Engineer: The target is a bacterial terminase, possibly just one domain of it.

Its sequence: MNLNIKPKKPPKHLSKEGQALWNKLLNEYSIEDEAGLLILSTAMEAFDRMREAQAIIKKEGMQVADRFGQMKAHPLTVTERDSRSAMMQAMKSLNLDLEPLNDRAGRPAGR

The starting minibinder: MSRREWRRAIRAAMAEFARRQAERIIEEEGEDDLSPDDREFVGELADLREELMRMIEEEDRRS

Backbone model:
Amino acid sequence: MNLNIKPKKPPKHLSKEGQALWNKLLNEYSIEDEAGLLILSTAMEAFDRMREAQAIIKKEGMQVADRFGQMKAHPLTVTERDSRSAMMQAMKSLNLDLEPLNDRAGRPAGR
Amino acid sequence: MSRREWRRAIRAAMAEFARRQAERIIEEEGEDDLSPDDREFVGELADLREELMRMIEEEDRRS
Repeated sequence: MNLNIKPKKPPKHLSKEGQALWNKLLNEYSIEDEAGLLILSTAMEAFDRMREAQAIIKKEGMQVADRFGQMKAHPLTVTERDSRSAMMQAMKSLNLDLEPLNDRAGRPAGR
Repeated sequence: MSRREWRRAIRAAMAEFARRQAERIIEEEGEDDLSPDDREFVGELADLREELMRMIEEEDRRS
């Protein structure tokens, strides 16, 4: 059992760029807090989803034909905007968790 | 690491994350070719970075 294990490895589902940024942030800023790393990975996942959606839309066009031949917005347009919002929300949530809490409730172990 | 040092490190990492994502968008799209949505998002990232840097500086002055 490795009692000194820290979540040093980037999540495998992050893009190559996201994994590189994860490693850079860990190494340069010595971030060892597991909750903080999880929120950062959520922000990176959202950014990667946003960029992937953008790339597909650029390739396929802002409008695509539906099954009836009518042009409608590319369905990934919604994914792109939702992912952008999710990234910003993750960053704002992390910043809020850093504030000293005068009324912070105790947390049960293992929860 | 003290709680103050830990908060400073997390905020610095968040600021660098915001800067890097804006940089990636500009590099991939070209500075002169940013769509309105990308330009707005780059601005939001810059605003977030500025706020984080202000909070770091404020806390540094208190220590």

What is the site like?

Analyst: It is a largely hydrophobic helical face, bordered by loops and charged residues, and two binder helices lie against it. Every structure and binding effect here is computed, not measured.

Engineer: The starting design is our template. One mutant combines Met1 to Phe, Arg11 to Met, Phe17 to Glu and Arg24 to His. On the target, Met1 grazes Ser30, Arg11 pairs with Glu99, Phe17 covers Leu21, Ala43, Met44, Met87 and Met91, and Arg24 touches Glu17 and Phe47. Is binding gained or reduced?

Analyst: Sharply reduced, in the prediction, with no reliable pose. Burying glutamate among methionines is a plausible cause, though no mutation is isolated.

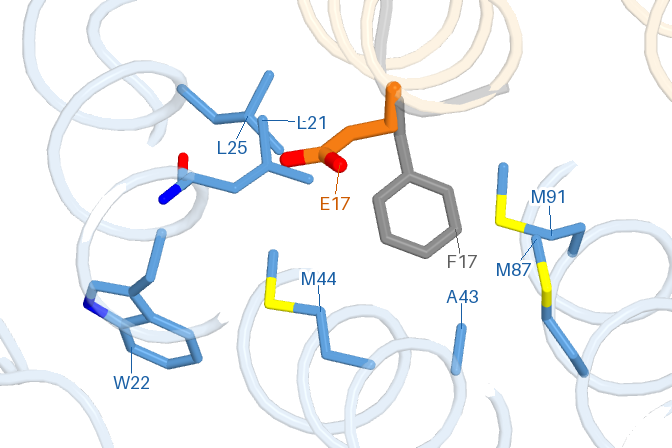
Phe17 to Glu, overlaid on the template's pose near target Met44, Met87 and Met91, with the old side chain gray, the new orange and target residues blue. These views use one predicted model apiece and draw its polar contacts as dashes; the discussion ignores those that don't recur across predictions.

Engineer: Take Arg11 to Met, Ala13 to Ile, Arg20 to Glu and Glu28 to His. The originals meet target Glu99, Tyr29, Leu21 and Arg51, respectively. Which way does predicted affinity shift?

Analyst: Steeply downward, and the placement is uncertain. Losing two salt bridges may contribute, as may crowding at target Tyr29.

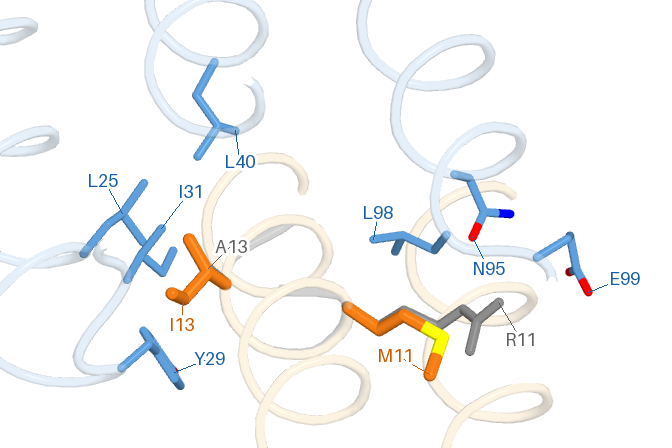
Ala13 to Ile and Arg11 to Met, overlaid on the template's pose near target Tyr29 and Glu99.

Engineer: Would you expect Arg7 to Lys, Ala9 to Glu, Met14 to Phe and Glu29 to Trp to help? On the target, Arg7 touches Leu98, Ala9 brushes Tyr29, Met14 contacts Met91 and Leu94, and Glu29 pairs with Arg51 and Lys58.

Analyst: No, they should hinder engagement badly. No convincing pose emerges, so the cause stays unclear.

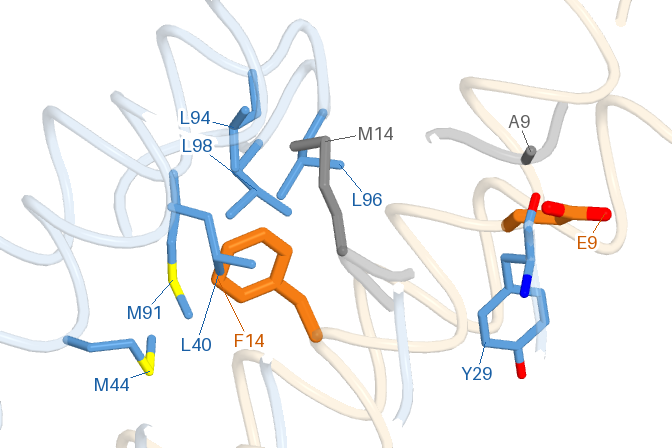
Met14 to Phe and Ala9 to Glu, with target Met91, Leu94 and Tyr29.

Engineer: Consider Ile25 to Leu with Asp38 to Asn. Ile25 rests on target Phe47, while Asp38, on the second helix, hydrogen-bonds to target Gln54 near Glu80. Gained or reduced?

Analyst: Predicted binding is gained, and this becomes the template. Leu25 also reaches target Arg51. Asn38 keeps the hydrogen bond without the charge, perhaps easing repulsion, though binder Asp37 now approaches Glu80. Either mutation could be responsible.

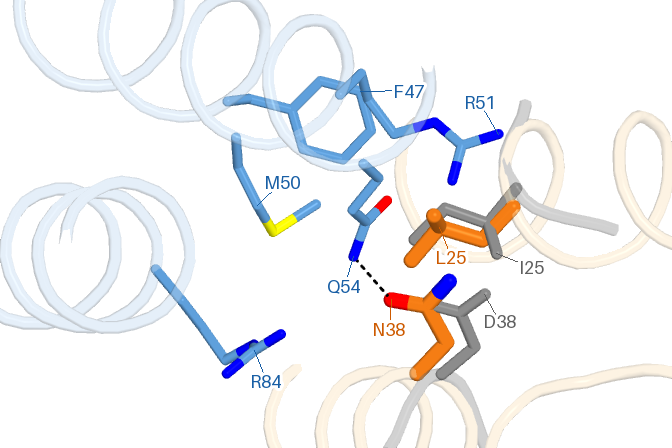
Ile25 to Leu and Asp38 to Asn, with target Phe47, Arg51 and Gln54.

Engineer: Ile10 lies against target Ile31, Leu94 and Leu98. Predict the direction for Ile10 to Phe.

Analyst: Downward; affinity likely drops. The ring keeps those partners and adds target Gly36, so the contacts don't explain the loss.

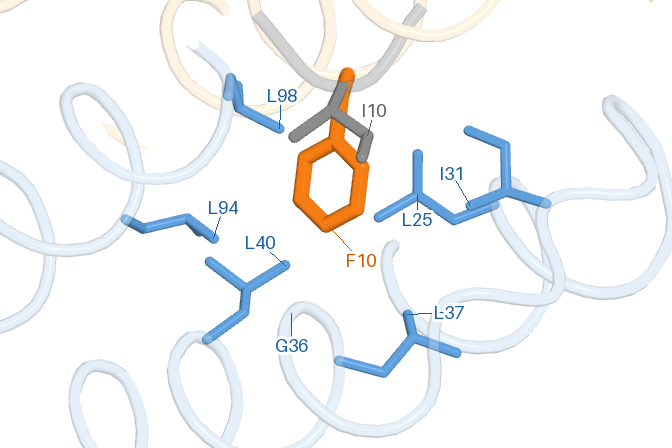
Ile10 to Phe among target Ile31, Gly36, Leu94 and Leu98.

Engineer: Glu16 forms a salt bridge with target Lys24 in this template. Would Glu16 to Arg help?

Analyst: No, it should hinder engagement greatly. Arg16 puts positive charge beside that lysine, probably turning attraction into repulsion, and several hydrophobic contacts along the first helix disappear.

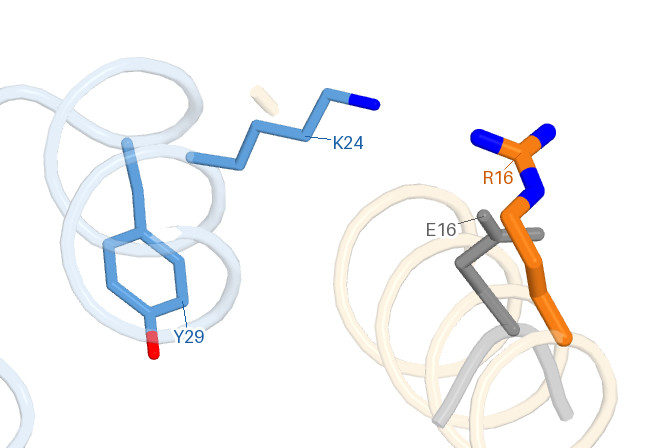
Glu16 to Arg beside target Lys24 and Tyr29.

Engineer: Arg24 leans on target Glu17 and Phe47. Is binding gained or reduced with Arg24 to Met?

Analyst: Reduced, by prediction. Methionine keeps Glu17 but loses Phe47. A long cationic side chain may better suit an acid beside an aromatic ring.

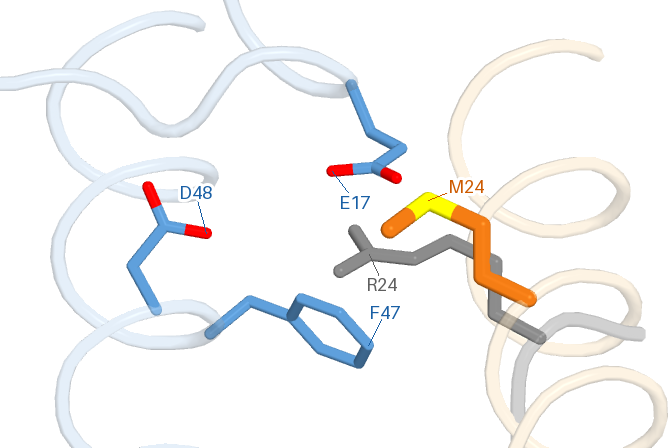
Arg24 to Met, with target Glu17, Phe47 and Asp48.

Engineer: Met55, on the second helix, only skims target Asn95 and Glu99. Where does Met55 to Asn send affinity?

Analyst: Likely far downward, despite a new hydrogen bond to Asn95. Binder Phe17 also loses target Ala43. These contacts hardly explain the drop; asparagine's poor helix propensity might.

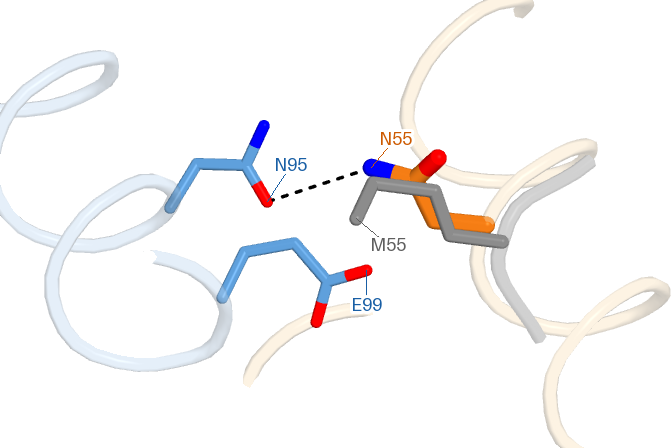
Met55 to Asn near target Asn95 and Glu99.

Engineer: Would Met14 to Ile with Asn38 to Ile help? Met14 sits against target Met91, Leu94 and Asn95, and Asn38 bonds to target Gln54.

Analyst: No, engagement should suffer severely, and no dependable pose is found. Isoleucine cannot make that hydrogen bond, and its branching may fit poorly at 14, but the effects are inseparable.

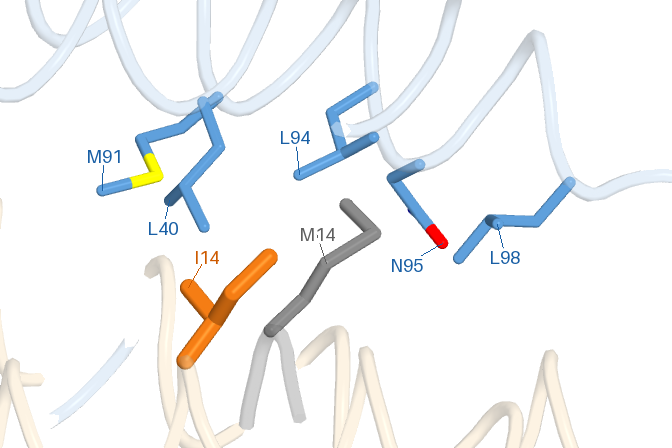
Met14 to Ile, with target Leu40, Met91 and Leu94.

Engineer: Now Arg7 to Lys, Arg11 to His, Phe17 to Ile and Arg20 to Ile. On the target, Arg7 touches Leu98, Arg11 engages Asn95 and Glu99, Phe17 covers the methionines, and Arg20 sits near Lys24. Gained or reduced?

Analyst: Neither; predicted binding is about unchanged, so the template stays. Lys7 keeps Leu98, His11 loses the polar links, Ile17 retains Met44 and Met91, and Ile20 touches Leu21 without repelling Lys24. Gains and losses may cancel.

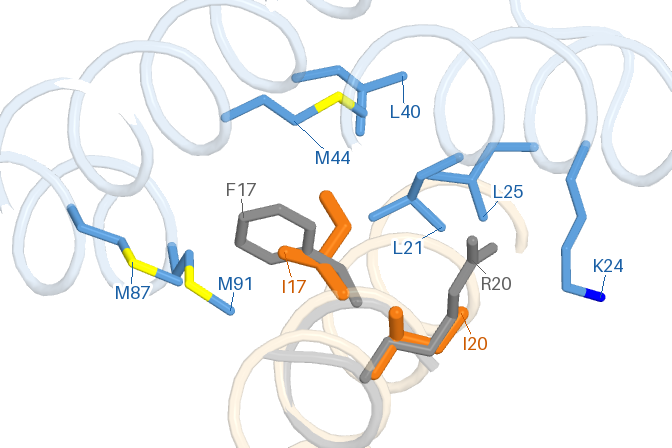
Phe17 to Ile and Arg20 to Ile, with target Leu21, Lys24, Met44 and Met91.

Engineer: Predict the direction for Arg7 to Glu, where the arginine contacts target Leu98.

Analyst: Downward; affinity likely plunges. Glu7 keeps that contact but lies against target Glu99, so repulsion is the probable reason.

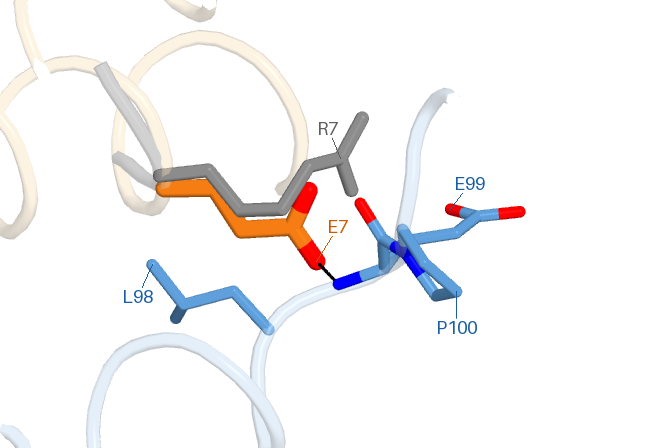
Arg7 to Glu beside target Leu98, Glu99 and Pro100.

Engineer: Gln21 touches target Phe47. Would you expect Gln21 to Ala to help?

Analyst: Yes, it should, and this becomes the template. Alanine still touches the ring, and binder Met14 and Glu16 pick up target Leu40 and Leu25, though binder Ile10 loses target Leu98. A small, nonpolar residue may let the helix settle better.

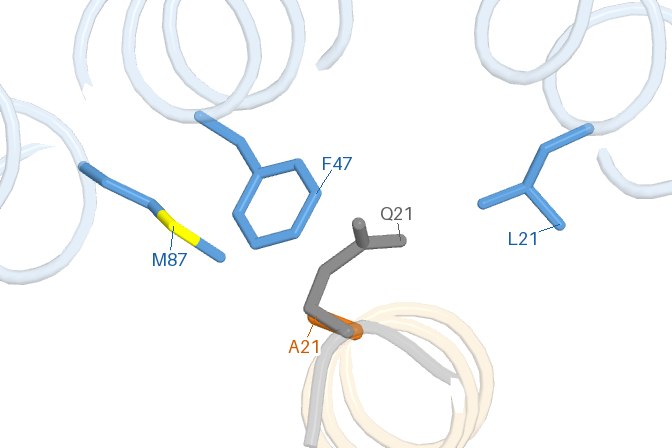
Gln21 to Ala, with target Leu21, Phe47 and Met87.

Engineer: Here Ile10 contacts target Ile31 and Leu94. Is binding gained or reduced with Ile10 to Phe on this template?

Analyst: Gained, the prediction says, and it is carried forward. Phe10 again adds target Gly36. The same mutation hurt before, so Ala21 may alter how the helix accommodates the ring.

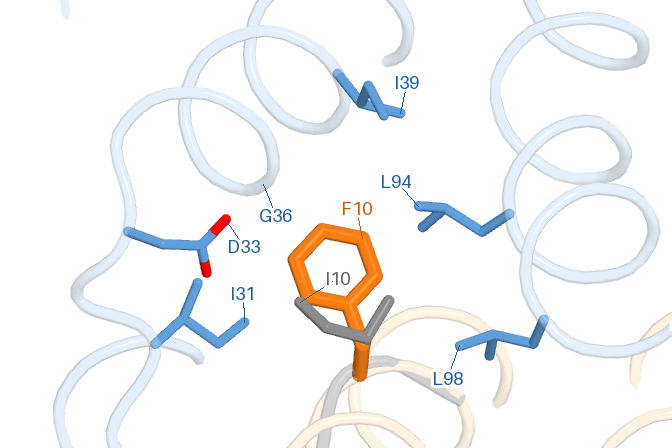
Ile10 to Phe among target Ile31, Gly36, Ile39 and Leu94.

Engineer: Take Glu16 to Gly, Arg24 to His, Glu44 to Ala and Arg62 to Val. On the target, Glu16 pairs with Lys24, Arg24 touches Glu17 and Phe47, Glu44 grazes Met88, and Arg62 has no lasting partner. Which direction?

Analyst: Downward; affinity likely drops, and the binder shifts position. His24 hydrogen-bonds to Glu17, but Gly16 gives up the salt bridge and may loosen the helix. No single mutation can be blamed.

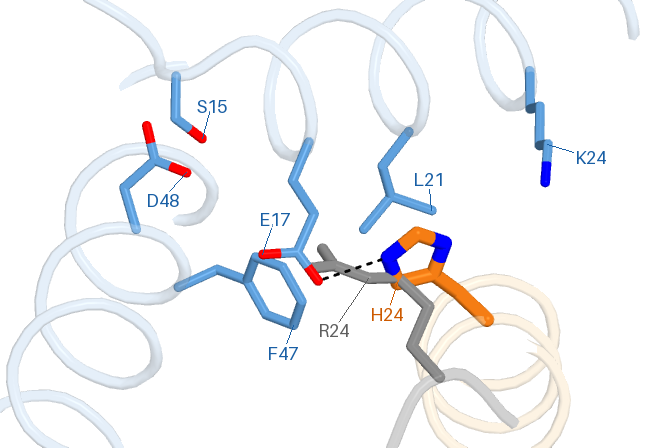
Arg24 to His, with target Glu17, Leu21 and Phe47.

Engineer: Would Trp6 to Arg, Phe17 to Leu, Arg20 to Ala and Leu25 to Ile help? On the target, Trp6 touches Asp33 and Leu98, Phe17 the methionine patch, Arg20 Leu21, and Leu25 Phe47 and Arg51.

Analyst: Yes, they should, and all four enter the template. Arg6 lies loosely near target Asp33 and Asp97, Leu17 keeps all three methionines, and Ala20 and Ile25 retain their partners. Moving positive charge from near target Lys24 toward those acids could help, but the credit is shared.

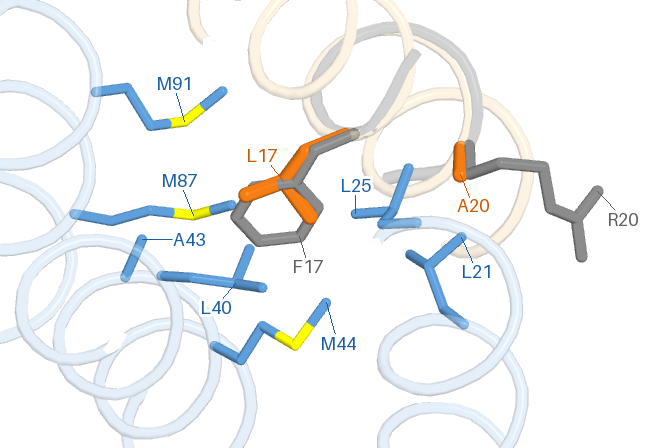
Phe17 to Leu and Arg20 to Ala, with target Leu21, Met44, Met87 and Met91.

Engineer: Leu17 contacts target Met44, Met87 and Met91. Gained or reduced with Leu17 to Phe?

Analyst: Neither; predicted binding holds about level, and leucine stays. The ring regains target Leu21 and Ala43, yet either hydrophobe seems adequate.

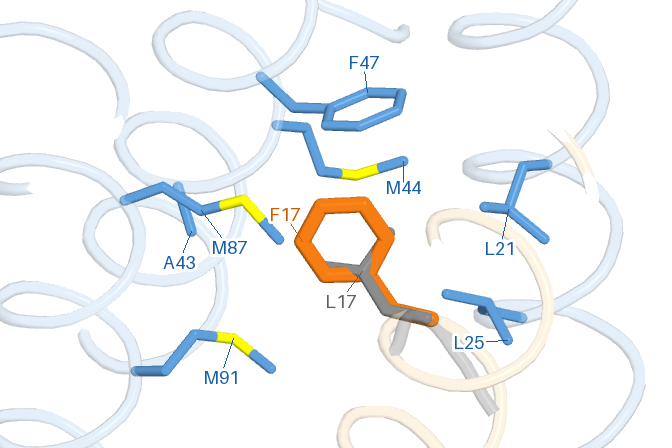
Leu17 to Phe, with target Leu21, Ala43, Met44, Met87 and Met91.

Engineer: Arg19 sits near the like charge of target Lys24. Predict the direction for Arg19 to Leu.

Analyst: Neither direction; affinity is likely unchanged, so arginine remains. Leucine finds no stable partner, suggesting a peripheral position where repulsion costs little.

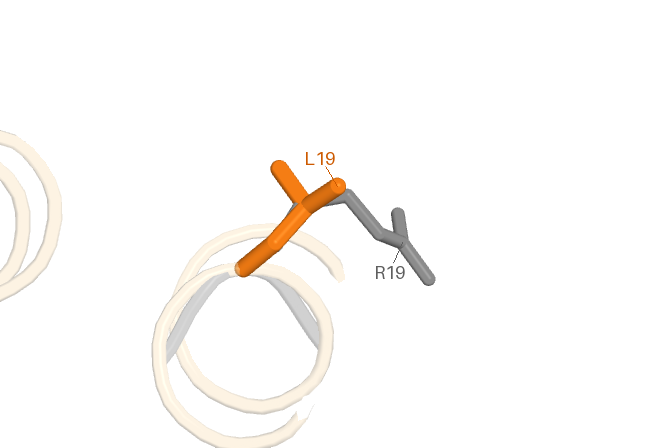
Arg19 to Leu, with no target residue near enough to draw.

Engineer: Phe10 now rests on target Ile39 and Leu96. Would Phe10 to Ile help?

Analyst: No, predicted engagement seems unaffected, and phenylalanine stays. Isoleucine contacts target Asp33, Leu94 and Leu98 instead, and binder Arg6 and Arg11 gain salt bridges, which may compensate.

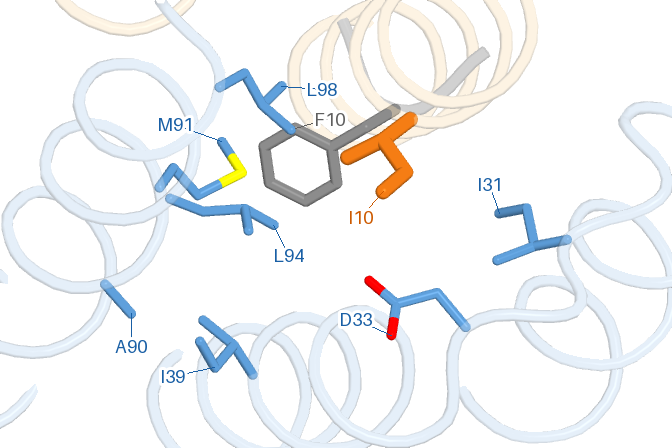
Phe10 to Ile, with target Asp33, Ile39, Leu94 and Leu98.

Engineer: Consider Arg11 to Lys with Phe41 to Asp. Arg11 now just brushes target Leu94, while Phe41 nests among target Phe47, Met50, Arg84, Met87 and Met88. Gained or reduced?

Analyst: Reduced, as modelled. Lys11 has no steady partner, and Asp41 keeps only Arg84, through a salt bridge. That probably cannot replace the ring's packing, though neither mutation is isolated.

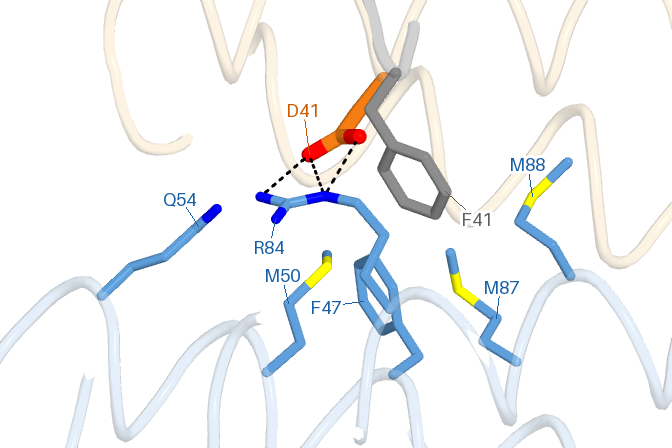
Phe41 to Asp, with target Phe47, Met50, Arg84, Met87 and Met88.

Engineer: Which design comes out best?

Analyst: The template with Arg6, Phe10, Leu17, Ala20, Ala21 and Asn38, and Ile25 restored. It has a confident pose and is predicted to bind far better than the start.

Its sequence: MSRRERRRAFRAAMAELARAAAERIIEEEGEDDLSPDNREFVGELADLREELMRMIEEEDRRS

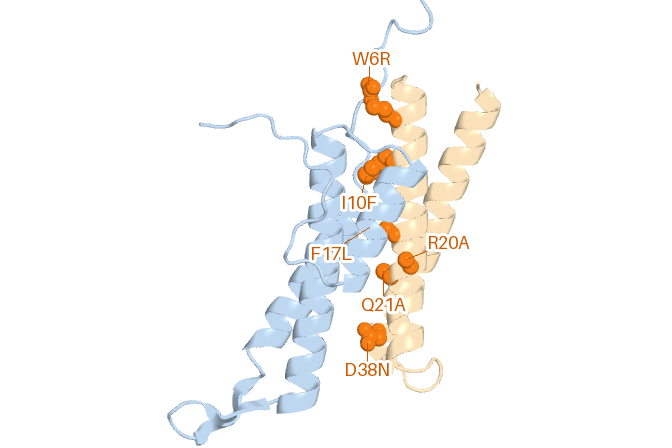
The final complex, with the target pale blue, the binder pale orange and side chains that differ from the start as orange spheres.

Engineer: What does this target want from a binder?

Analyst: The predictions favor hydrophobes at binder positions 14, 17, 41 and 48, over the target's methionines, with leucine or phenylalanine serving at 17. They favor alanine at 21 and an aliphatic residue at 25 against target Phe47. Position 10 takes isoleucine or phenylalanine, depending on the surrounding sequence.

Around that core, they favor binder Glu16 facing target Lys24, arginine at 24, and methionine over asparagine at 55. The best design also keeps binder Glu28 and Glu29 by target Arg51, and binder Asn38 by target Gln54. They disfavor a positive charge at 16, an acid at 7 and, less certainly, acids in place of the hydrophobes at 17 and 41.